Mutating a minibinder against a bacterial response regulator domain

The binder covered a largely hydrophobic surface on its target, a bacterial response regulatory domain-containing protein. There, one helix displayed proline, valine, leucine and phenylalanine side chains beside a neighbouring loop.

Target sequence: MARKILIVDDEPSITVPLKFLMEQNRFDVMVVHSGEDALTAIEVFEPDLVLLDVMLPAVDGFQVCQSLRENPLRKNLKIVFLSAMTRDLDIAKGNTLGADAYITKPFSNAEVVRQVKDLLSG

Starting minibinder, 67 residues long: SYIVEAQGDESFEQFKDDPEEMKKVAKGFAQFFGDPALEREFLEYYVRKAREEGKEEARREIERYLQ

Predicted starting complex, target first:
């Protein structure tokens, strides 16, 4: 059974290679480009993990994370930020909102794959 | 490369009318997989597909960029 990854990012320069990377690692992948579409996709696709950009149009990644963590049916959903926002305050906000990890852009493919596999193990 | 073999057709279909975005995606692959040659390989594949399918403005833009 392939684990399911939702990628939420509005930059194809990130989402296209990242989707390929996750598929090469035998994950089932869906990509959306907005926070609103992320909330819909989580109900339809039921991912095991979300790779979530912070800087999204309209509903940003922090708001998406907060909304997901307010839903007890999604308490086991792993949330990993992938963000160009690198200040300690931004990272701390992600952790306070309940993200399981925060990976800063730019990132290596090995770093992302290892984090995803570690969070989904067990 | 195996990446271009696996992703070239799909990338062309997605970005055949958006060569500007294709340039960003090609650079993204090169950076993501640590292989600078991938950028040119993807864009050369795109040019071949654009020629075959008559996407002449996209072809010219990418050929200009590869100069």
């Amino acid at each position: 059974m392939a684990r399911k990854i939702l990628i939420v990012d509005d930059e194809p320069s990130i989402t296209v290679p990242l989707k390929f990377l996750m598929e090469q690692n035998r994950f089932d992948v869906m990509v959306v480009h907005s926070g609103e579409d992320a909330l819909t996709a989580i109900e339809v696709f039921e991912p095991d993990l979300v790779l979530l950009d912070v800087m999204l149009p309209a509903v940003d990644g922090f708001q998406v994370c907060q909304s997901l963590r307010e839903n007890p049916l999604r308490k086991n959903l792993k949330i990993v930020f992938l963000s160009a926002m690198t200040r300690d305050l931004d990272i701390a906000k992600g952790n306070t909102l309940g993200a399981d990890a925060y990976i800063t852009k730019p990132f290596s493919n090995a770093e992302v794959v290892r984090q995803v596999k570690d969070l989904l193990s067990g | 490369s195996y990446i271009v073999e696996a992703q070239g057709d799909e990338s062309f279909e997605q970005f055949k009318d958006d060569p500007e975005e294709m340039k960003k995606v090609a650079k993204g692959f090169a950076q993501f997989f640590g292989d600078p040659a991938l950028e040119r390989e993807f864009l050369e594949y795109y040019v071949r597909k654009a020629r075959e399918e008559g996407k002449e403005e996209a072809r010219r833009e990418i050929e200009r960029y590869l100069q």

From the binder's first helix, I3, A6 and Q7 lay against target F20, F15 covered target P12 and V16, and E10 formed a salt bridge with target K19. The second helix contributed E21, V25, F29, F32 and F33. Every structure and every effect on binding described here was predicted by computation, and none was measured. Each candidate was made from the running best, initially the starting design, and compared with it.

1. The first candidate carried S11V/I62V. S11, in the binder's first helix, grazed target V16, while I62, in the fourth, had no lasting contact with the target. The pair came out ahead in the prediction and became the running best. V11 still only grazed V16 and V62 stayed off the interface, so the contacts did not explain the gain, and neither mutation could be credited alone.

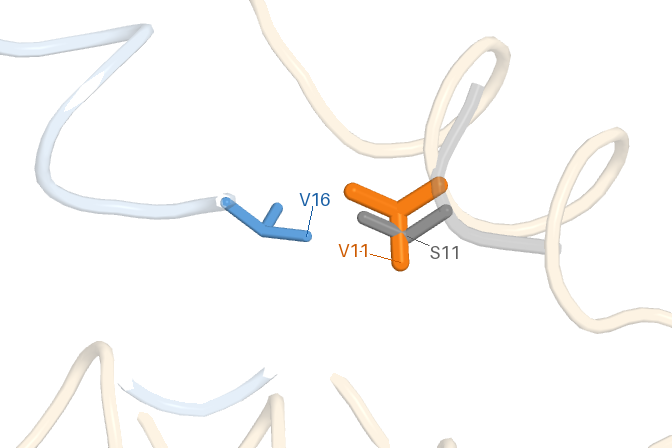
S11V near target V16, with the old side chain in gray, the new one in orange and the target in blue. These views use one predicted model apiece and draw its polar contacts as dashes; the text follows the consensus of the predictions, so the two can differ.

2. I3E put a carboxylate in the first helix, where the isoleucine had rested against target F20. The mutation was predicted to be deleterious and was dropped. E3 still reached F20, but in this setting a charged side chain was perhaps a poorer neighbour for the aromatic ring.

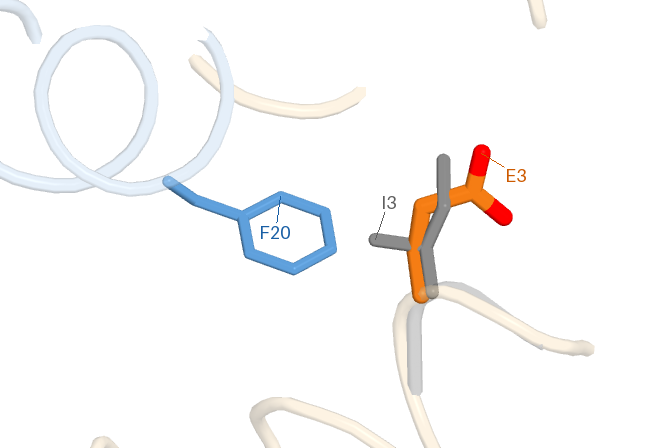
I3E beside target F20.

3. F33E replaced a second-helix ring that lay on target F20 and L21. This candidate came out behind in the prediction, and F33 stayed. The glutamate gave up both contacts and only brushed target N109, which probably left part of the hydrophobic surface uncovered.

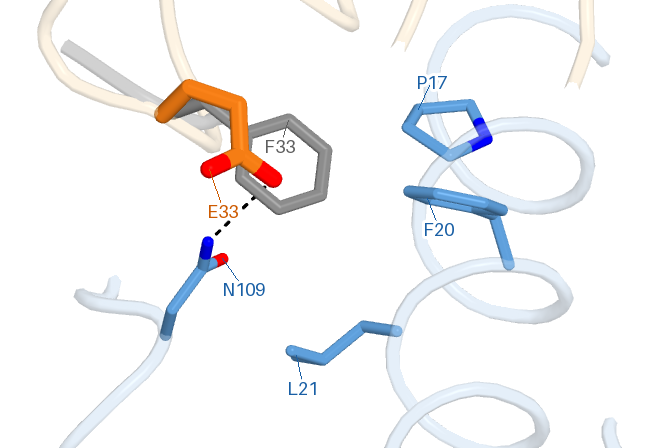
F33E with target P17, F20, L21 and N109.

4. F15D/F29M changed a phenylalanine in each contacting helix. Binder F15 had covered target P12 and V16, and binder F29 had sat among target V16, P17 and F20. The candidate fell far behind in the prediction and was discarded. It could not be placed reliably on the target, so there were no new contacts to interpret. Removing both rings plausibly took away much of the interface's nonpolar core.

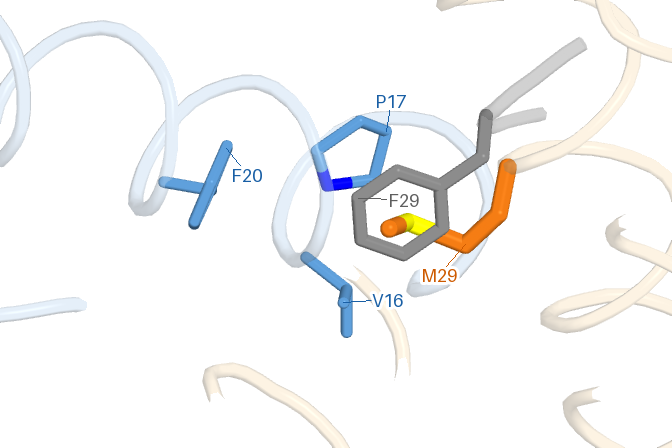
F29M with target V16, P17 and F20.

5. F33I exchanged the ring lying on target F20 and L21 for a branched aliphatic side chain. The prediction was strongly deleterious, leaving the running best unchanged. I33 kept F20 but missed L21. Binder A6 also lost F20, and binder F32 traded target L21 for I14. Since isoleucine fared even worse than glutamate, hydrophobicity alone seemed insufficient here, and the ring's shape and reach probably mattered.

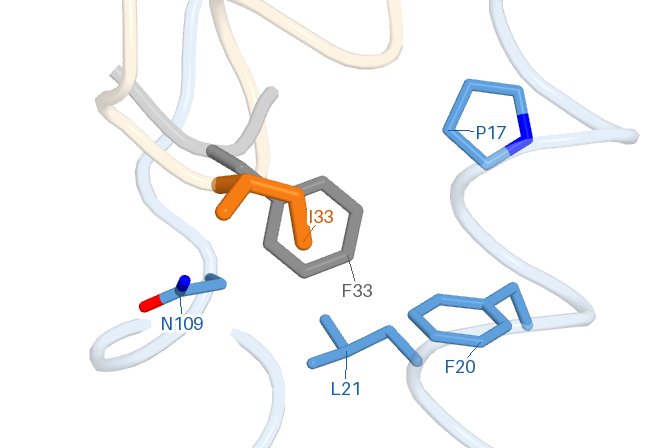
F33I with target P17, F20, L21 and N109.

6. F15M/V25A altered two binder residues that converged on target P12 and V16 from the first and second helices. The pair came out far behind in the prediction and was not kept. M15 only skimmed those target residues, A25 retained just V16, and binder E21 lost P12. Binder E10 also came close to the like-charged target E23. Thinner packing around P12 was a likely cause, though the two mutations could not be separated.

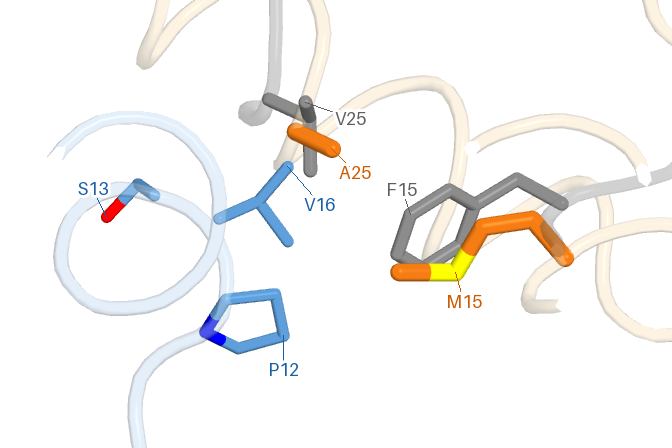
F15M/V25A with target P12, S13 and V16.

7. F32M replaced a second-helix residue that contacted target P17, L18, L21, F107 and N109, with a backbone hydrogen bond to N109. The mutation was predicted to be beneficial and joined S11V/I62V in the running best. M32 held on to P17, L18 and F107 but lost the rest, so the contacts alone did not account for the gain. A flexible methionine may have fitted between the target's helix and loop with less strain than a rigid ring.

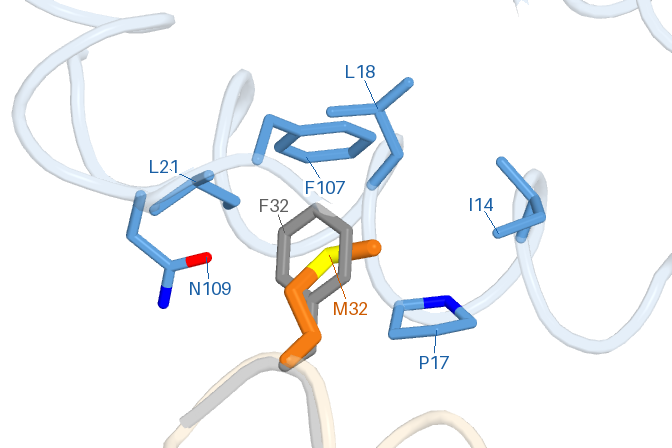
F32M among target I14, P17, L18, L21, F107 and N109.

8. F15Y/F33R added a hydroxyl to the ring covering target P12 and V16, and put arginine in place of the ring on target F20 and L21. In the prediction it finished far behind the running best and was set aside. Y15 kept only V16, binder E21 lost P12, and R33 exchanged its nonpolar contacts for a hydrogen bond to target Q24. That bond apparently could not offset the packing lost at both ends of the patch.

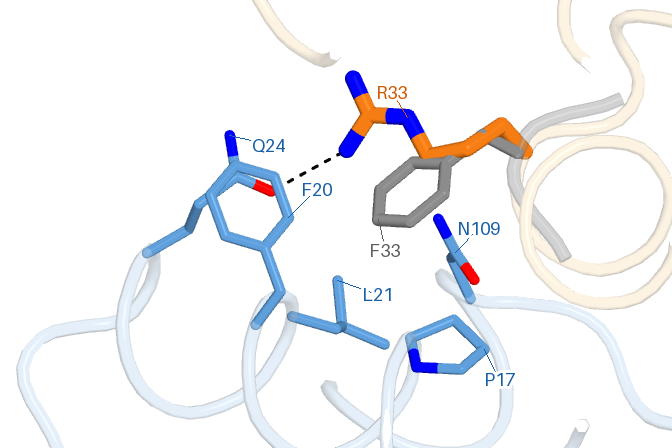
F33R with target P17, F20, L21, Q24 and N109.

9. I3Y/F15V enlarged the first-helix residue against target F20 and shrank the one over target P12 and V16. The combination was predicted to be deleterious, and neither mutation was retained. Y3 still lay on F20, whereas V15 made no persistent contact. Valine was probably too short to reach the target, although the tyrosine may also have played a part.

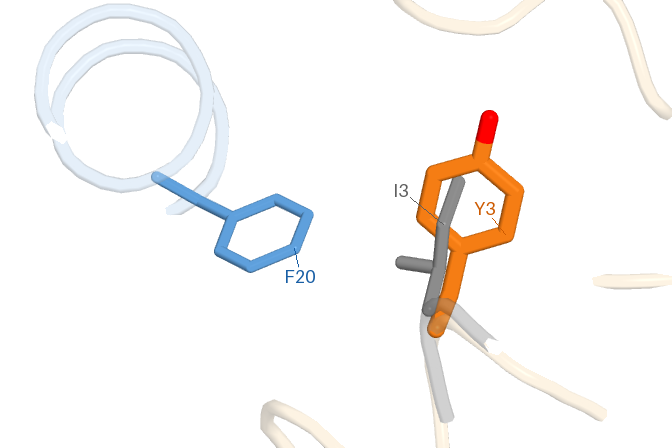
I3Y beside target F20.

10. Y2R/I3E placed opposite charges at the start of the first helix, where Y2 had lightly touched target F20 and Q24 and I3 had rested on F20. The predicted effect was neutral, so the running best stood. R2 had no stable target contact, E3 stayed on F20, and binder M32 reached target L21. I3E alone had been deleterious in the prediction, so either the adjacent arginine or the methionine now at position 32 may have absorbed its cost.

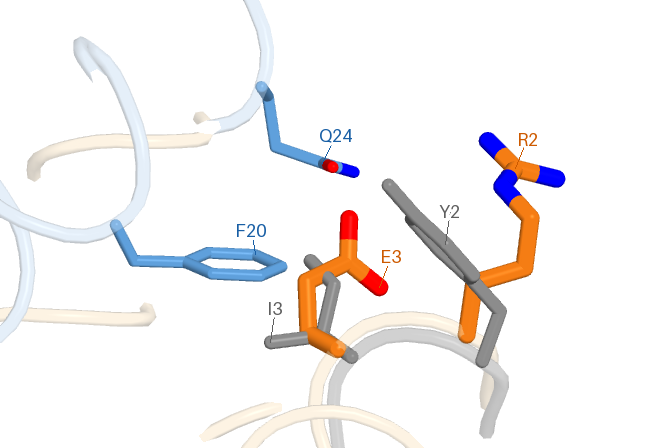
Y2R/I3E with target F20 and Q24.

11. Q14R/K24R introduced arginines at the rim of the interface. Q14, in the first helix, had grazed target V16, and K24, in the second, had grazed target S13. The candidate came out ahead in the prediction, and both mutations were carried forward. R14 lightly touched target P12, V16 and H33, while R24 stayed at the edge of S13. Farther away, binder M32 gained contact with target L21 and a backbone-to-backbone hydrogen bond with target N109. The benefit may have come from better overall seating, which could not be assigned to either arginine.

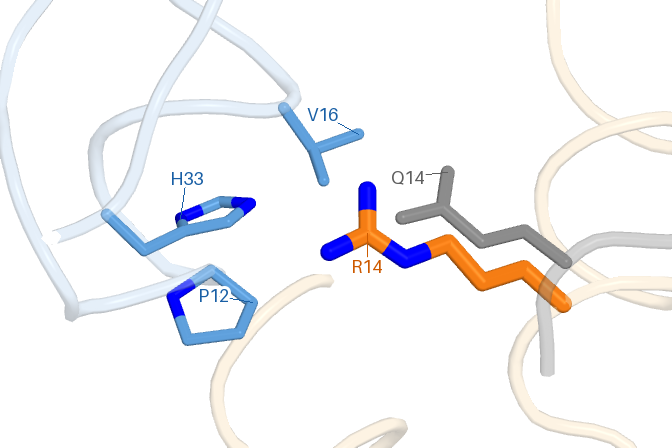
Q14R near target P12, V16 and H33.

12. F15L/F29I substituted aliphatic side chains for the ring over target P12 and V16 and the ring among target V16, P17 and F20. The pair was predicted to be strongly deleterious and was dropped. No dependable bound arrangement emerged. Both replacements were hydrophobic, which suggested that at least one of these positions needed the size or flat shape of phenylalanine.

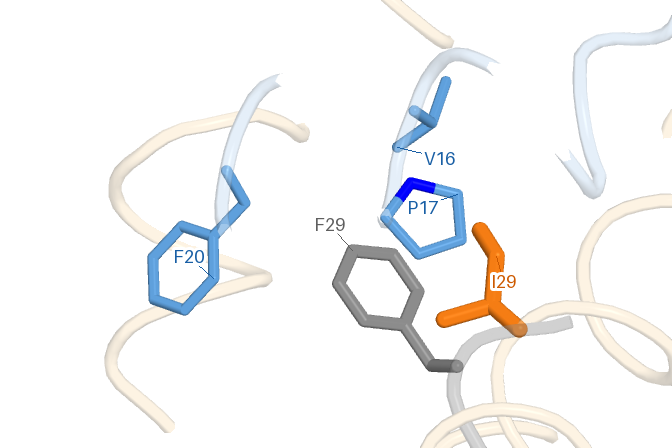
F29I with target V16, P17 and F20.

13. Q7E/Q31N changed a first-helix glutamine lying against target F20 and a second-helix glutamine that just reached target P106. The candidate came out about level in the prediction and was not adopted. E7 preserved the F20 contact, despite sitting near the like-charged target E23, and N31 made no regular contact. Glutamate's close resemblance to glutamine in shape probably maintained the fit, and the touch on P106 seemed to matter little.

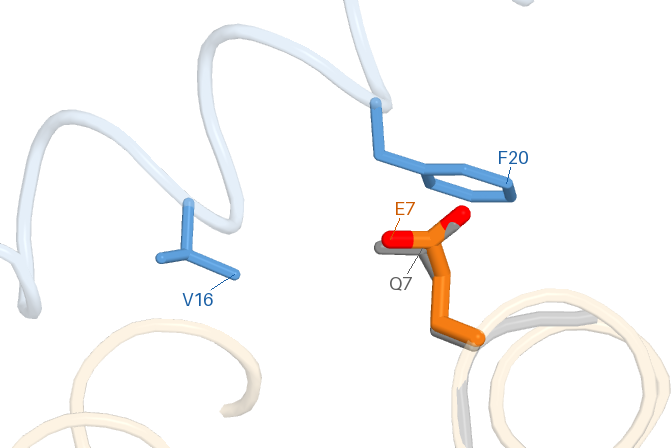
Q7E with target V16 and F20.

14. Q7S/E21W shortened the glutamine on target F20 and placed a bulky indole in the second helix, where E21 had met target P12. This candidate trailed far behind in the prediction and was discarded. S7 still contacted F20 and W21 lay on target E11 and P12, but binder Y2 lost the contact with F20 that it made in the running best. The contacts did not clearly explain so large a loss, though either mutation might have shifted the binder.

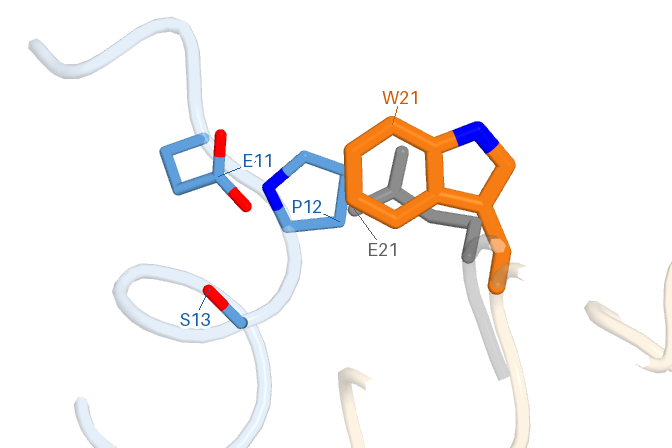
E21W with target E11, P12 and S13.

15. V25S put a small polar residue in the second helix, where valine had nestled against target P12 and V16. The mutation was predicted to be strongly deleterious, so V25 remained. S25 made only glancing contact with target S13, V16 and P17, while binder R14 settled onto V16. This single mutation isolated the valine's importance: its methyl groups probably filled a nonpolar space that a hydroxyl could not.

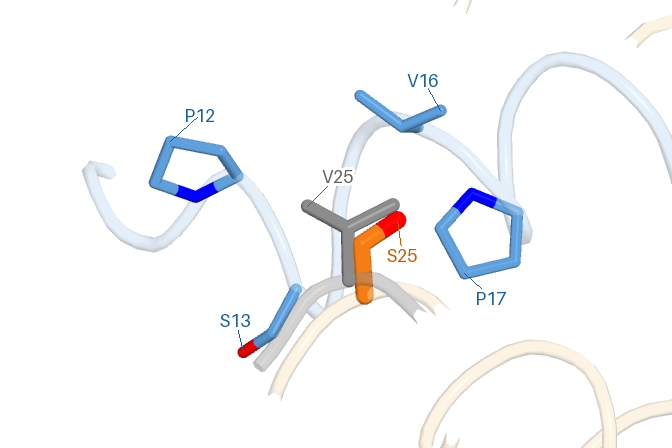
V25S with target P12, S13, V16 and P17.

16. R14M/F33D replaced the arginine skimming target P12, V16 and H33, along with the ring on target F20 and L21. The prediction put it behind the running best, which was retained. M14 only brushed V16, D33 left the hydrophobic residues to hydrogen-bond with target N109, and binder M32 lost L21. As with F33E, uncovering F20 and L21 was a plausible cost, although the share due to R14M was unknown.

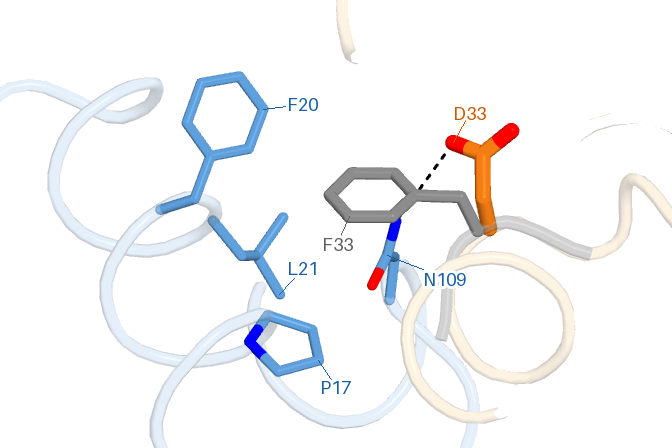
F33D with target P17, F20, L21 and N109.

17. Q7F introduced an aromatic ring where the first-helix glutamine had rested against target F20. It came out far behind in the prediction and was not kept. F7 contacted both target V16 and F20, and binder E10 regained its salt bridge with target K19, but binder Y2 lost F20. The added contacts did not explain the result. Possibly the ring crowded an area already occupied by binder F29.

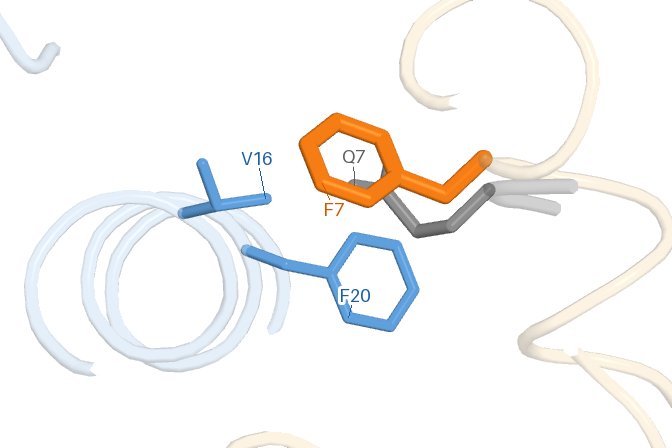
Q7F with target V16 and F20.

18. G28L/M32L placed two leucines in the second helix. G28 had lain just within reach of target S13 and P17, while M32 had contacted target P17, L18, L21 and F107 and hydrogen-bonded to the backbone of target N109. The pair was predicted to be strongly deleterious and was dropped. L28 pressed against target I14 and P17, and L32 kept a hydrogen bond to N109 but lost L18. Binder V25 moved from target P12 toward S13 and P17, binder E21 lost P12, and binder Y2 lost target F20. Bulk at position 28 may have displaced the helix, though neither leucine was tested alone.

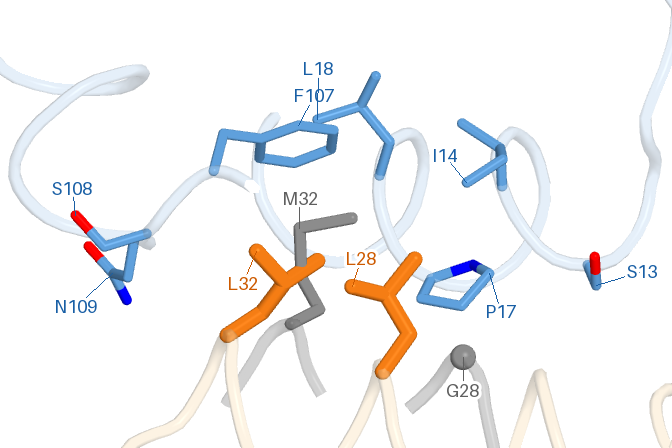
G28L/M32L with target S13, I14, P17, L18, F107, S108 and N109.

The best design overall was candidate 11, which carried S11V/Q14R/K24R/F32M/I62V. It came out far ahead of the starting design in the prediction, and its interface was modelled with confidence.

Final sequence: SYIVEAQGDEVFERFKDDPEEMKRVAKGFAQMFGDPALEREFLEYYVRKAREEGKEEARREVERYLQ

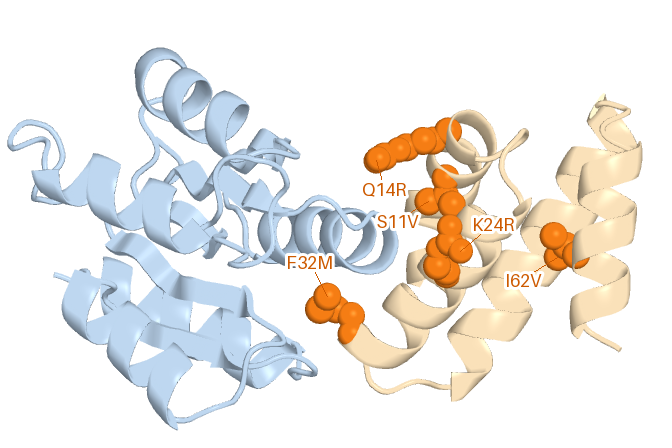
The whole final complex, with the target in pale blue, the binder in pale orange and the side chains that differ from the start as orange spheres.

The predictions favored a closely fitted nonpolar face over target P12, V16, P17, F20 and L21, carried by binder F15, V25, F29, M32 and F33. Single mutations supported valine over serine at 25, methionine over phenylalanine at 32, and phenylalanine over isoleucine or glutamate at 33. Every candidate that replaced F15 or F29 also fell behind, although those mutations always came in pairs.

Around target F20, the predictions favored keeping binder Y2, I3 and A6, with a glutamine-sized residue at 7. Glycine at 28 and glutamate at 21 were the safer choices, on evidence from paired mutations only. At the rim, arginines at 14 and 24 were favored together, as were valines at 11 and 62.

The changes to avoid were shrinking the core phenylalanines at 15, 29 and 33, making the core polar or charged, and adding bulk beside it. In these predictions, a new hydrogen bond or salt bridge did not rescue a candidate whose hydrophobic fit had been disturbed.